Side-chain changes in a minibinder against the Dhillonvirus head-tail joining protein

The target was the head-tail joining protein of Dhillonvirus.

Target sequence: MAGFNYAGLKRKVNPLIKKFGMTVTVTRPGSVDRVDGDEVVIPPTSFDVIGLREEYKPSEIDGTRIVAGDVKFLCRAVEQLRVGDLVNLNGTDYRVVNPNPLQPAGTTMLFQLQLRG

Starting binder sequence: SELWGLQEEDLKGVDPEAMTQEEIQELAVRVLIKMASILKALTKAYKKPRSKKTKERIAWLLNQFQIFPDMLEKLIANMMALEAAQ

The two are predicted to dock like this:
């Protein structure tokens, strides 16, 4: 098991995702919190990611965890993605339901996002 | 947790020079999706205790995973050659 070159594999996979993938904008919504009676404003941020859209198979859709209309988005591990991020696909915002990191041996290679409109 | 989609047999005999750019793009997407499926299976397997069965599963998955980087390199080379010809 020792010696598999995950870093080398990332170097091959990342250019292909960039070549064949789509660039989408991710928006992290801002919020207003109260701390000891004071308002704390967290501004929204945005960044781009490159990835591939994929459909869930009908056998994967159970109506609870994964619902009809959910979208898979396979993307590079260049930004930490989290629940609640908004991914704009062709003008429609989809909410990240689950980032689904792909991380054999503990190193995140890719994310297989579960998105919901 | 089955590995679905593209199989090793689907890669044998593939000739990028005989494919359209759209066919190469579709194949590249399928290869990337298959690699994600293998990575997902590896992620699950590494969380289990290292029994003999689990070690064999990891070795099998890593072997499956090694097949696809060579195909990806060929697809990149073909795409660059086609773009240069334009």
């Amino acid at each position: 098991m020792a010696g598999f070159n995950y870093a080398g594999l990332k170097r091959k996979v990342n250019p292909l995702i960039k070549k064949f993938g789509m660039t989408v904008t991710v928006t992290r919504p801002g919020s207003v919190d109260r701390v000891d009676g004071d308002e704390v404003v967290i501004p929204p941020t945005s960044f781009d990611v490159i990835g591939l859209r994929e459909e869930y198979k009908p056998s994967e859709i159970d109506g609870t965890r994964i619902v009809a209309g959910d979208v898979k988005f396979l993307c590079r591990a260049v930004e930490q993605l989290r629940v609640g991020d908004l991914v704009n696909l062709n003008g429609t915002d989809y909410r990240v339901v689950n980032p689904n990191p792909l991380q054999p041996a503990g190193t995140t290679m890719l994310f297989q996002l579960q998105l919901r409109g | 947790s089955e590995l679905w989609g593209l199989q090793e047999e689907d890669l044998k005999g593939v000739d990028p020079e005989a494919m359209t750019q759209e066919e190469i793009q579709e194949l590249a997407v399928r290869v990337l999706i298959k690699m994600a499926s293998i990575l997902k299976a590896l992620t699950k397997a590494y969380k289990k205790p290292r029994s003999k069965k689990t070690k064999e599963r990891i070795a099998w998955l890593l072997n499956q995973f090694q097949i696809f980087p060579d195909m990806l390199e060929k697809l990149i080379a073909n795409m660059m050659a086609l773009e240069a010809a334009q």

All structures, and all verdicts on whether a mutation strengthened, weakened or maintained binding, were computed rather than measured.

1. The first mutant combined Thr43→Lys in the binder's first helix with Leu72→Arg in its second. Thr43 had hydrogen-bonded to the backbone of target Gln103, and Leu72 had rested against target Leu16. Predicted affinity decreased sharply relative to the start, which remained the current lead. No reliable binding pose emerged. Long, charged side chains may have suited these sites poorly, though neither mutation was tested alone.

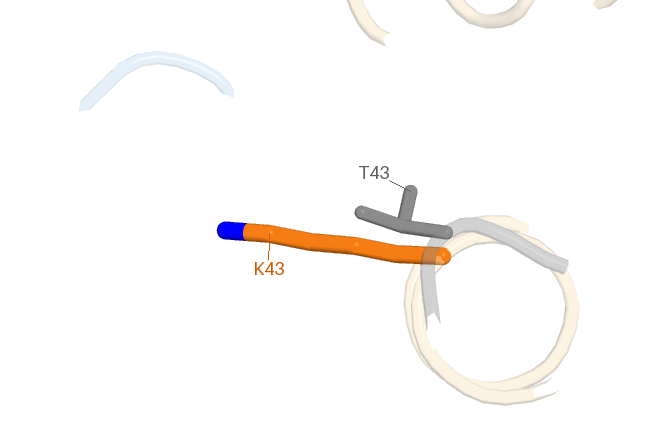
Thr43→Lys, with the old binder overlaid on the new pose: the old side chain is gray, the new one orange, and target residues, blue in other close-ups, are too distant to draw. These views use one predicted model apiece and draw its polar contacts as dashes; only those that persist from model to model count as bonds in the text.

2. Trp4→Asp changed a binder loop residue lying against target Lys57, while Leu62→Gln changed a second-helix residue touching target Met1 and Phe4. The predicted effect was positive, and this mutant became the current lead. Asp4 formed a salt bridge with target Lys57, and Gln62 kept the Phe4 contact while hydrogen-bonding to target Tyr6. Binder Leu42 and Tyr46 also gained packing against that tyrosine. Either new polar pairing could have contributed.

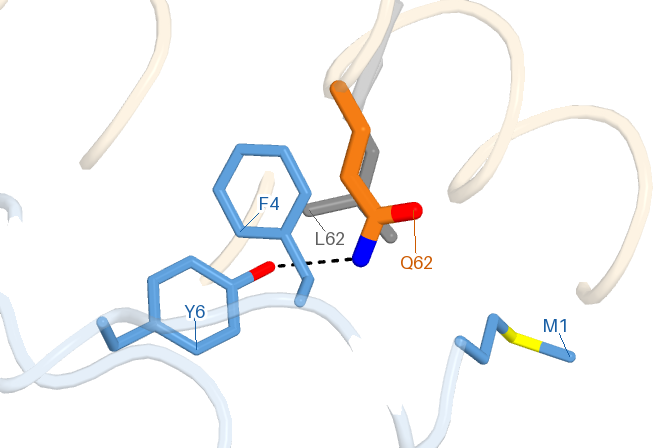
Leu62→Gln beside target Met1, Phe4 and Tyr6.

3. Ala36→Trp enlarged a first-helix residue that faced target Leu74. The mutant came out behind in the prediction. The tryptophan spread across target Leu52, Glu54 and Lys72 through Leu74 and hydrogen-bonded to target Gln112, but binder Leu42, Thr43 and Met79 lost contacts. Accommodating the ring probably disturbed the fit elsewhere.

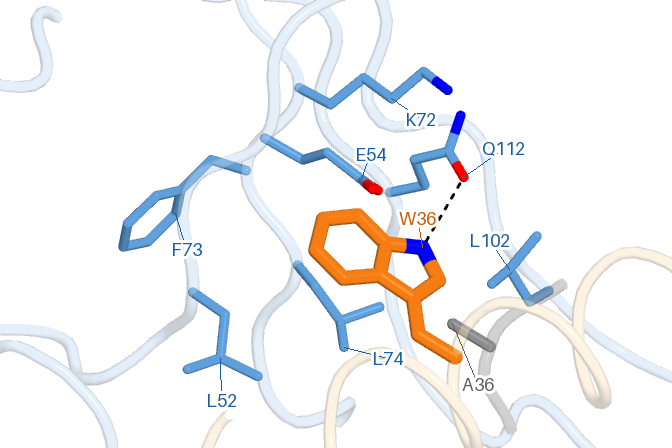
Ala36→Trp among target residues including Leu52, Glu54, Leu74 and Gln112.

4. Ile33→Asn replaced a first-helix side chain packed against target Glu54. Predicted affinity was essentially unchanged, and the mutation was not kept. Asn33 maintained the contact and added a hydrogen bond to the glutamate. Polar groups must shed water to pair, which may explain why the bond brought no net gain.

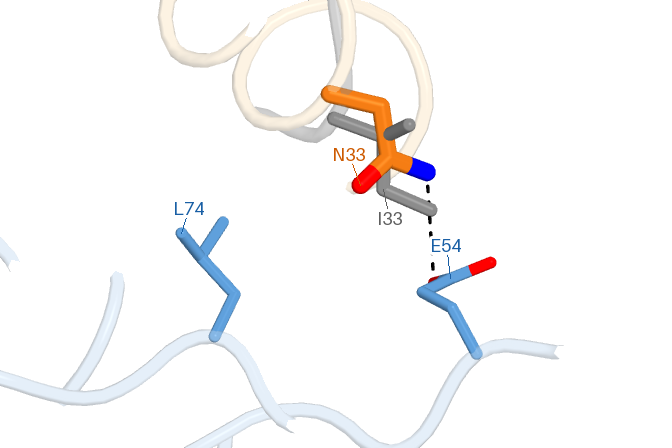
Ile33→Asn with target Glu54 and Leu74.

5. Ile58→Val shortened a second-helix residue that had no persistent target contact in the current lead. The mutant came out about level in the prediction, so Ile58 stayed. Valine did not engage the target either, suggesting that the missing carbon mattered little to the interface.

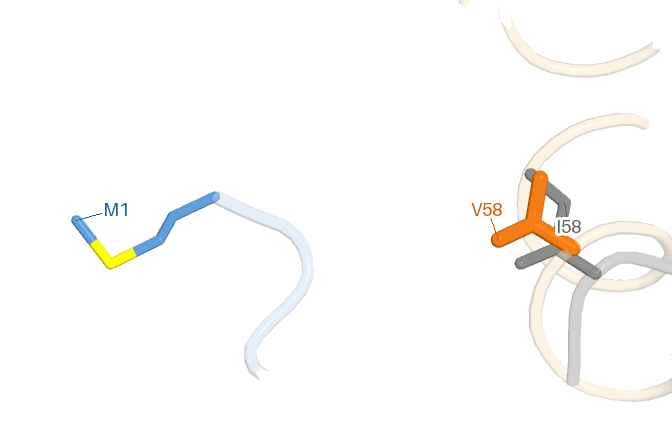
Ile58→Val near target Met1.

6. Asp4→Phe was paired with Leu39→Tyr. Asp4 had formed the salt bridge to target Lys57, and Leu39, in the first helix, had nestled against target Leu102, Pro104 and Met109. The pair was predicted to diminish binding greatly. Phe4 still touched the lysine but offered no opposite charge, while Tyr39 kept the leucine's partners and added target Leu110. The lost salt bridge, crowding by the tyrosine, or both could have been responsible.

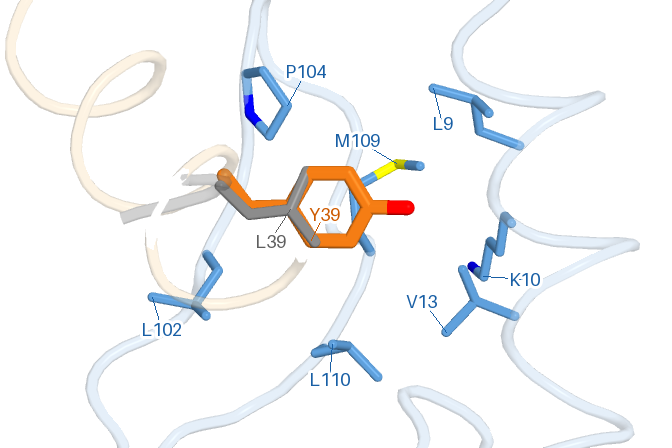
Leu39→Tyr with target residues including Leu102, Pro104, Met109 and Leu110.

7. Leu42→Lys and Phe65→Trp altered both binder helices. Leu42 had contacted target Tyr6 and Pro104, and Phe65 had leaned on target Leu9. The predicted effect was strongly negative. The binder could not be placed with confidence, so a buried charge at 42 and excess bulk at 65 were only possible explanations.

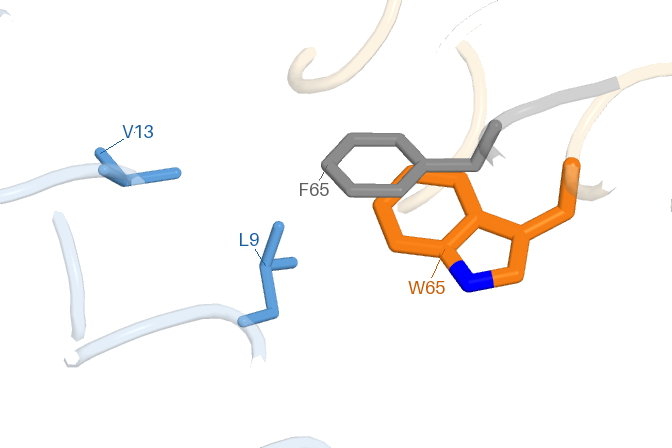
Phe65→Trp beside target Leu9 and Val13.

8. Thr43→Gln and Tyr46→His came together in the first helix. Thr43 had bonded to the backbone of target Gln103, while Tyr46 had hydrogen-bonded to target Tyr6 and touched target Pro104 and Ala105. Predicted affinity held steady, and the current lead was retained. Both replacements reproduced these contacts, suggesting that a hydrogen-bonding group at 43 and a polar ring at 46 were sufficient.

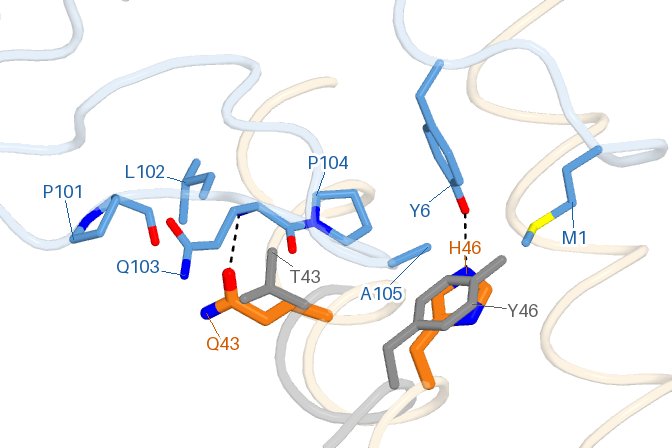
Thr43→Gln and Tyr46→His with target residues including Tyr6, Gln103, Pro104 and Ala105.

9. Leu39→Tyr was next combined with Leu42→Met. Both leucines had touched target Pro104, with Leu39 also meeting target Leu102 and Met109, and Leu42 target Tyr6. This mutant came out far behind in the prediction. It gave no dependable pose. Sharing Tyr39 with mutant 6 cast suspicion on the aromatic ring, without clearing the methionine.

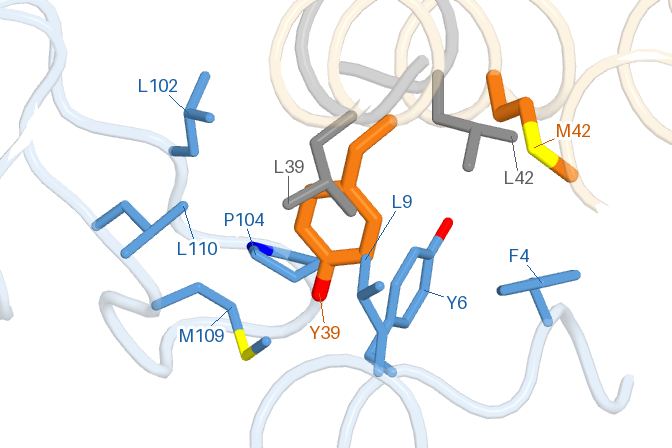
Leu39→Tyr and Leu42→Met with target residues including Tyr6, Leu102, Pro104 and Met109.

10. Leu32→Phe and Leu39→Trp put aromatic rings into the first helix. Leu32 had lain among target Leu16, Ile17, Phe20 and Leu52, and Leu39 against target Leu102, Pro104 and Met109. Predicted affinity decreased steeply. The modelled complex was too uncertain to interpret, but one or both sites may have lacked room for a rigid ring.

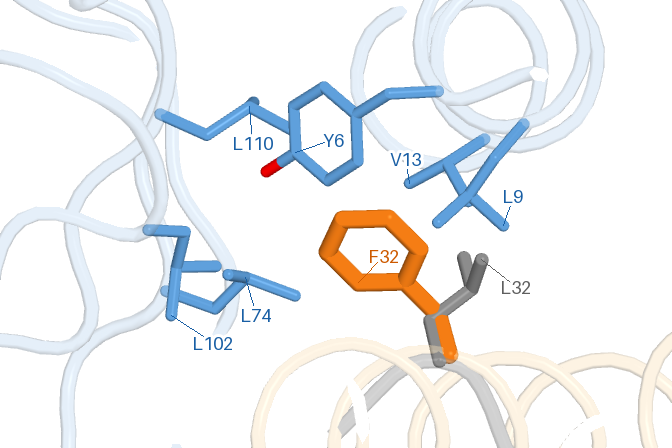
Leu32→Phe, with the old binder overlaid on the new pose, near target residues including Leu9, Val13 and Leu74.

11. Leu42→Val and Thr43→Ile changed adjacent binder residues, the first touching target Tyr6 and Pro104, the second bonded to target Gln103. The mutations were predicted to diminish binding severely. No convincing pose was found. Valine has less reach than leucine, and isoleucine lacks threonine's hydroxyl, so either lost packing or a lost hydrogen bond was plausible.

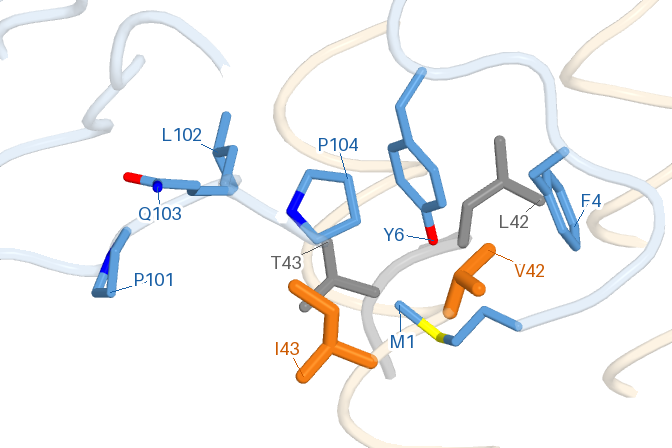
Leu42→Val and Thr43→Ile with target residues including Tyr6, Gln103 and Pro104.

12. Phe65→Asp, made alone, replaced the ring that lay against target Leu9. The predicted effect was large and negative. The binder's placement became uncertain. A short, charged side chain is a poor partner for leucine, so position 65 probably needed hydrophobic character, whether for the interface or for the binder's own fold.

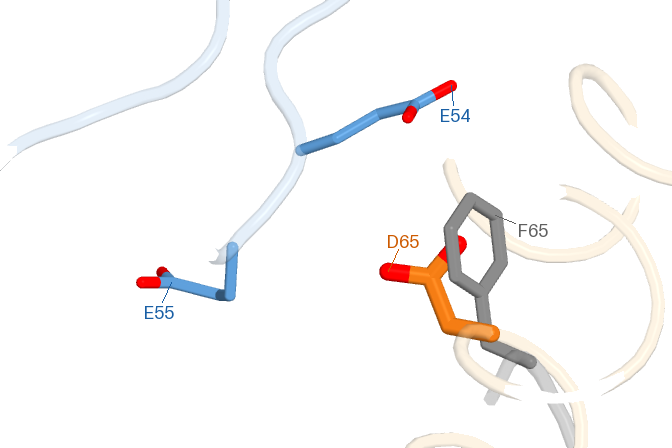
Phe65→Asp, with the old binder overlaid on the new pose, near target Glu54 and Glu55.

13. Leu42→Trp was joined by Glu73→Ala in the second helix. Leu42 had packed against target Tyr6 and Pro104, and Glu73 had made a salt bridge with target Lys12. The mutant fell far behind in the prediction, with no trustworthy pose. Mutant 8 had lost the same bridge harmlessly, which pointed toward tryptophan's bulk, although binder Asp70 had supplied a substitute bridge in that case.

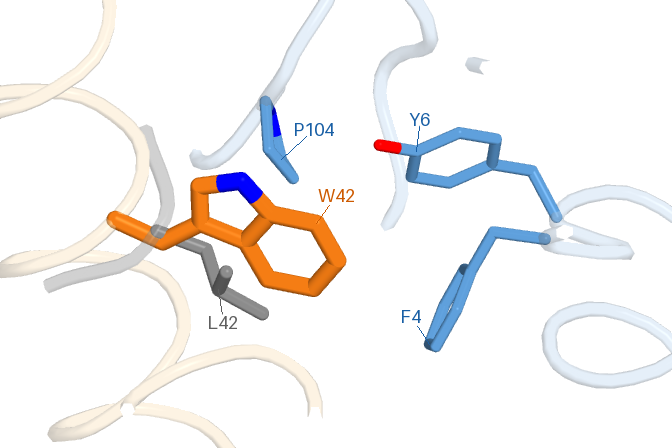
Leu42→Trp beside target Phe4, Tyr6 and Pro104.

14. Ala36→Met lengthened the small side chain facing target Leu74. Predicted affinity decreased greatly. Met36 touched target Leu74 and Leu110, while binder Met79 lost contact with target Lys19. Together with mutant 3, this suggested limited space at 36, though the contacts did not explain why methionine fared worse than tryptophan.

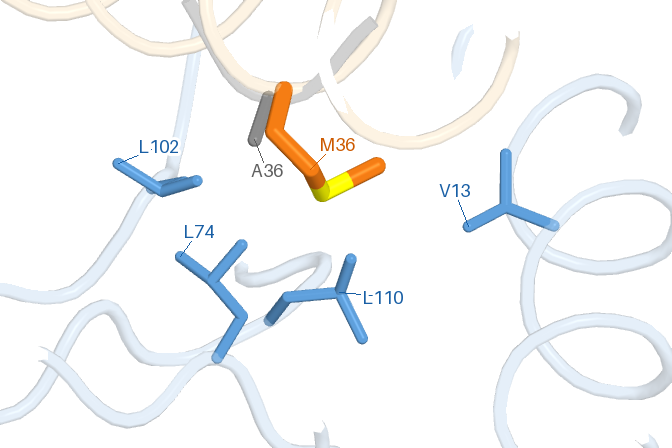
Ala36→Met with target Val13, Leu74, Leu102 and Leu110.

15. Leu72→Ala trimmed the second-helix residue resting on target Leu16. It was predicted to boost binding greatly, and the mutant became the current lead. Ala72 still touched that leucine. Binder Ile24 and Leu75 now met target Phe20 in place of binder Leu32 and Ile76, and Ile76 reached target Pro15. The smaller side chain probably let the binder settle more comfortably against the target helix.

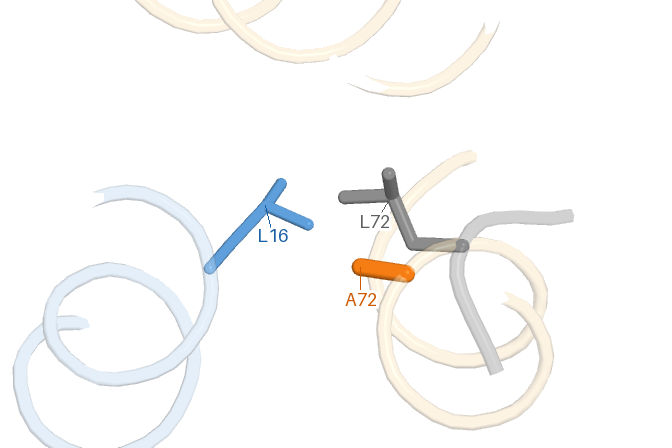
Leu72→Ala beside target Leu16.

16. Pro69→Leu and Ile76→Met both lay in the second helix. Pro69 had only grazed target Leu9 and Lys12, while Ile76 had contacted target Pro15, Leu16 and Lys19. The mutant came out ahead in the prediction, and both mutations entered the current lead. Leu69 packed against target Lys12, and Met76 against target Leu16, Lys19 and Phe20. Removing proline may have steadied the helix, and flexible methionine may have fitted better, but their effects were not separated.

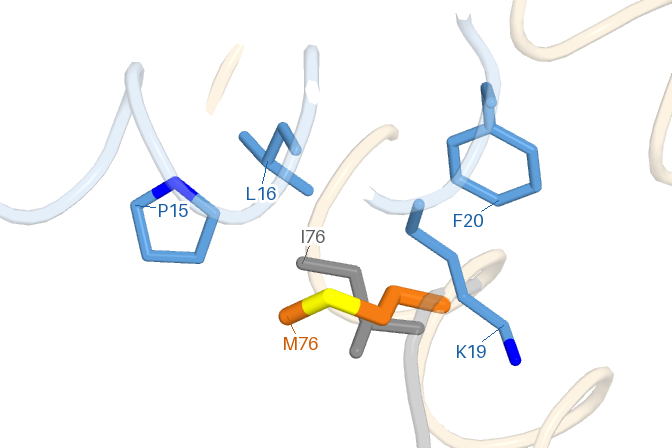
Ile76→Met with target Pro15, Leu16, Lys19 and Phe20.

17. Tyr46→His was paired with Met80→Asn. Tyr46 had touched target Met1, Tyr6, Pro104 and Ala105, whereas Met80, late in the second helix, had merely brushed target Lys19. The predicted effect was neutral, and neither was kept. His46 retained the hydrogen bond to target Tyr6 but lost the Met1 contact, and Asn80 hydrogen-bonded to the lysine. Histidine again seemed an adequate substitute.

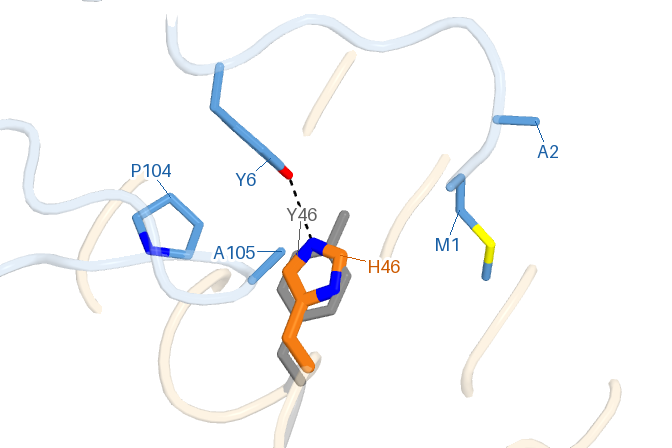
Tyr46→His with target Met1, Ala2, Tyr6, Pro104 and Ala105.

18. Ser1→Pro changed the binder's first residue, which had no lasting target contact, and Lys40→Glu changed a first-helix residue lying on target Leu102. Predicted affinity stayed about the same, leaving the current lead in place. Pro1 remained unengaged, and Glu40 touched the same leucine. That contact probably relied on the side chain's carbon stem more than its charge.

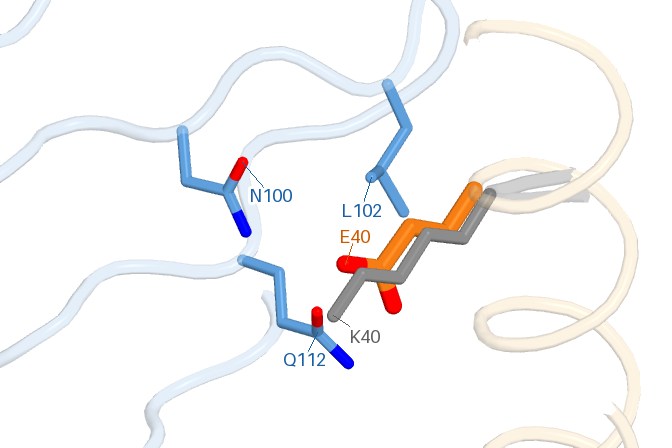
Lys40→Glu near target Asn100, Leu102 and Gln112.

19. Ala28→Phe and Ala36→Val enlarged first-helix residues that faced target Phe20 and Leu74, respectively. The pair was predicted to diminish binding. Phe28 added target Leu16 and Val36 added target Leu102, but binder Gln25 lost its hydrogen bond to the backbone of target Phe20, and binder Val29 left target Leu52. Extra bulk at either site may have displaced the helix.

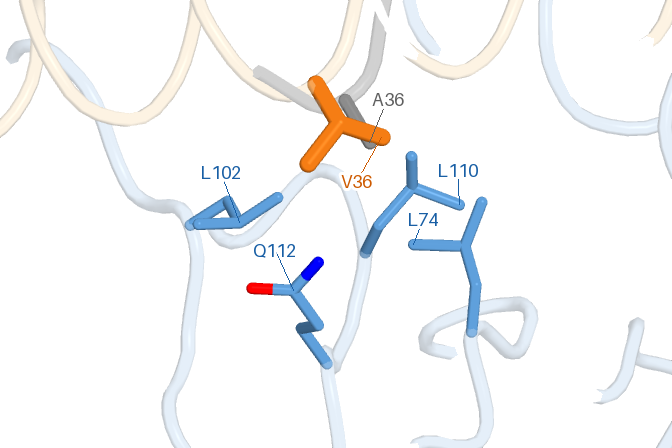
Ala36→Val with target Leu74, Leu102, Leu110 and Gln112.

The best design overall was mutant 16, carrying Trp4→Asp, Leu62→Gln, Pro69→Leu, Leu72→Ala and Ile76→Met. It came out far ahead of the start in the prediction, with a confidently modelled interface.

Final binder sequence: SELDGLQEEDLKGVDPEAMTQEEIQELAVRVLIKMASILKALTKAYKKPRSKKTKERIAWLQNQFQIFLDMAEKLMANMMALEAAQ

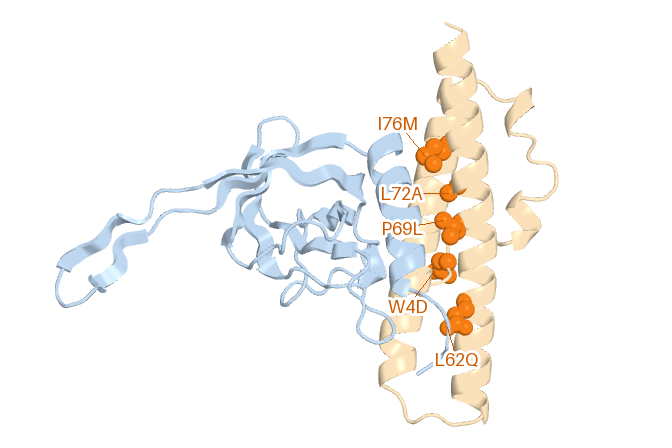
The whole final complex, with the target pale blue, the binder pale orange and the side chains that differ from the start as orange spheres.

The predictions favored a closely fitted hydrophobic face on the binder's two helices. Binder Leu32 and Met76 covered target Leu16 and Phe20, binder Leu39 met the target loop around Pro104, and binder Leu42, Phe65 and Leu69 lay against target Tyr6, Leu9 and Lys12, respectively. Among the residues tried, alanine was preferred at binder positions 36 and 72.

Around this core, the favored design had matched polar partners: binder Asp4 and Glu83 opposite target Lys57 and Lys19, a hydrogen-bond donor at binder position 43 for the backbone of target Gln103, and Gln62 plus tyrosine or histidine at 46 for target Tyr6. Binder positions 33, 40, 58 and 80 tolerated the changes tried.

The predictions argued most directly against enlarging binder Ala36, keeping leucine at 72 or placing aspartate at 65. On the less certain evidence of paired mutations, they also disfavored aromatic rings at 39 and replacements for Leu42.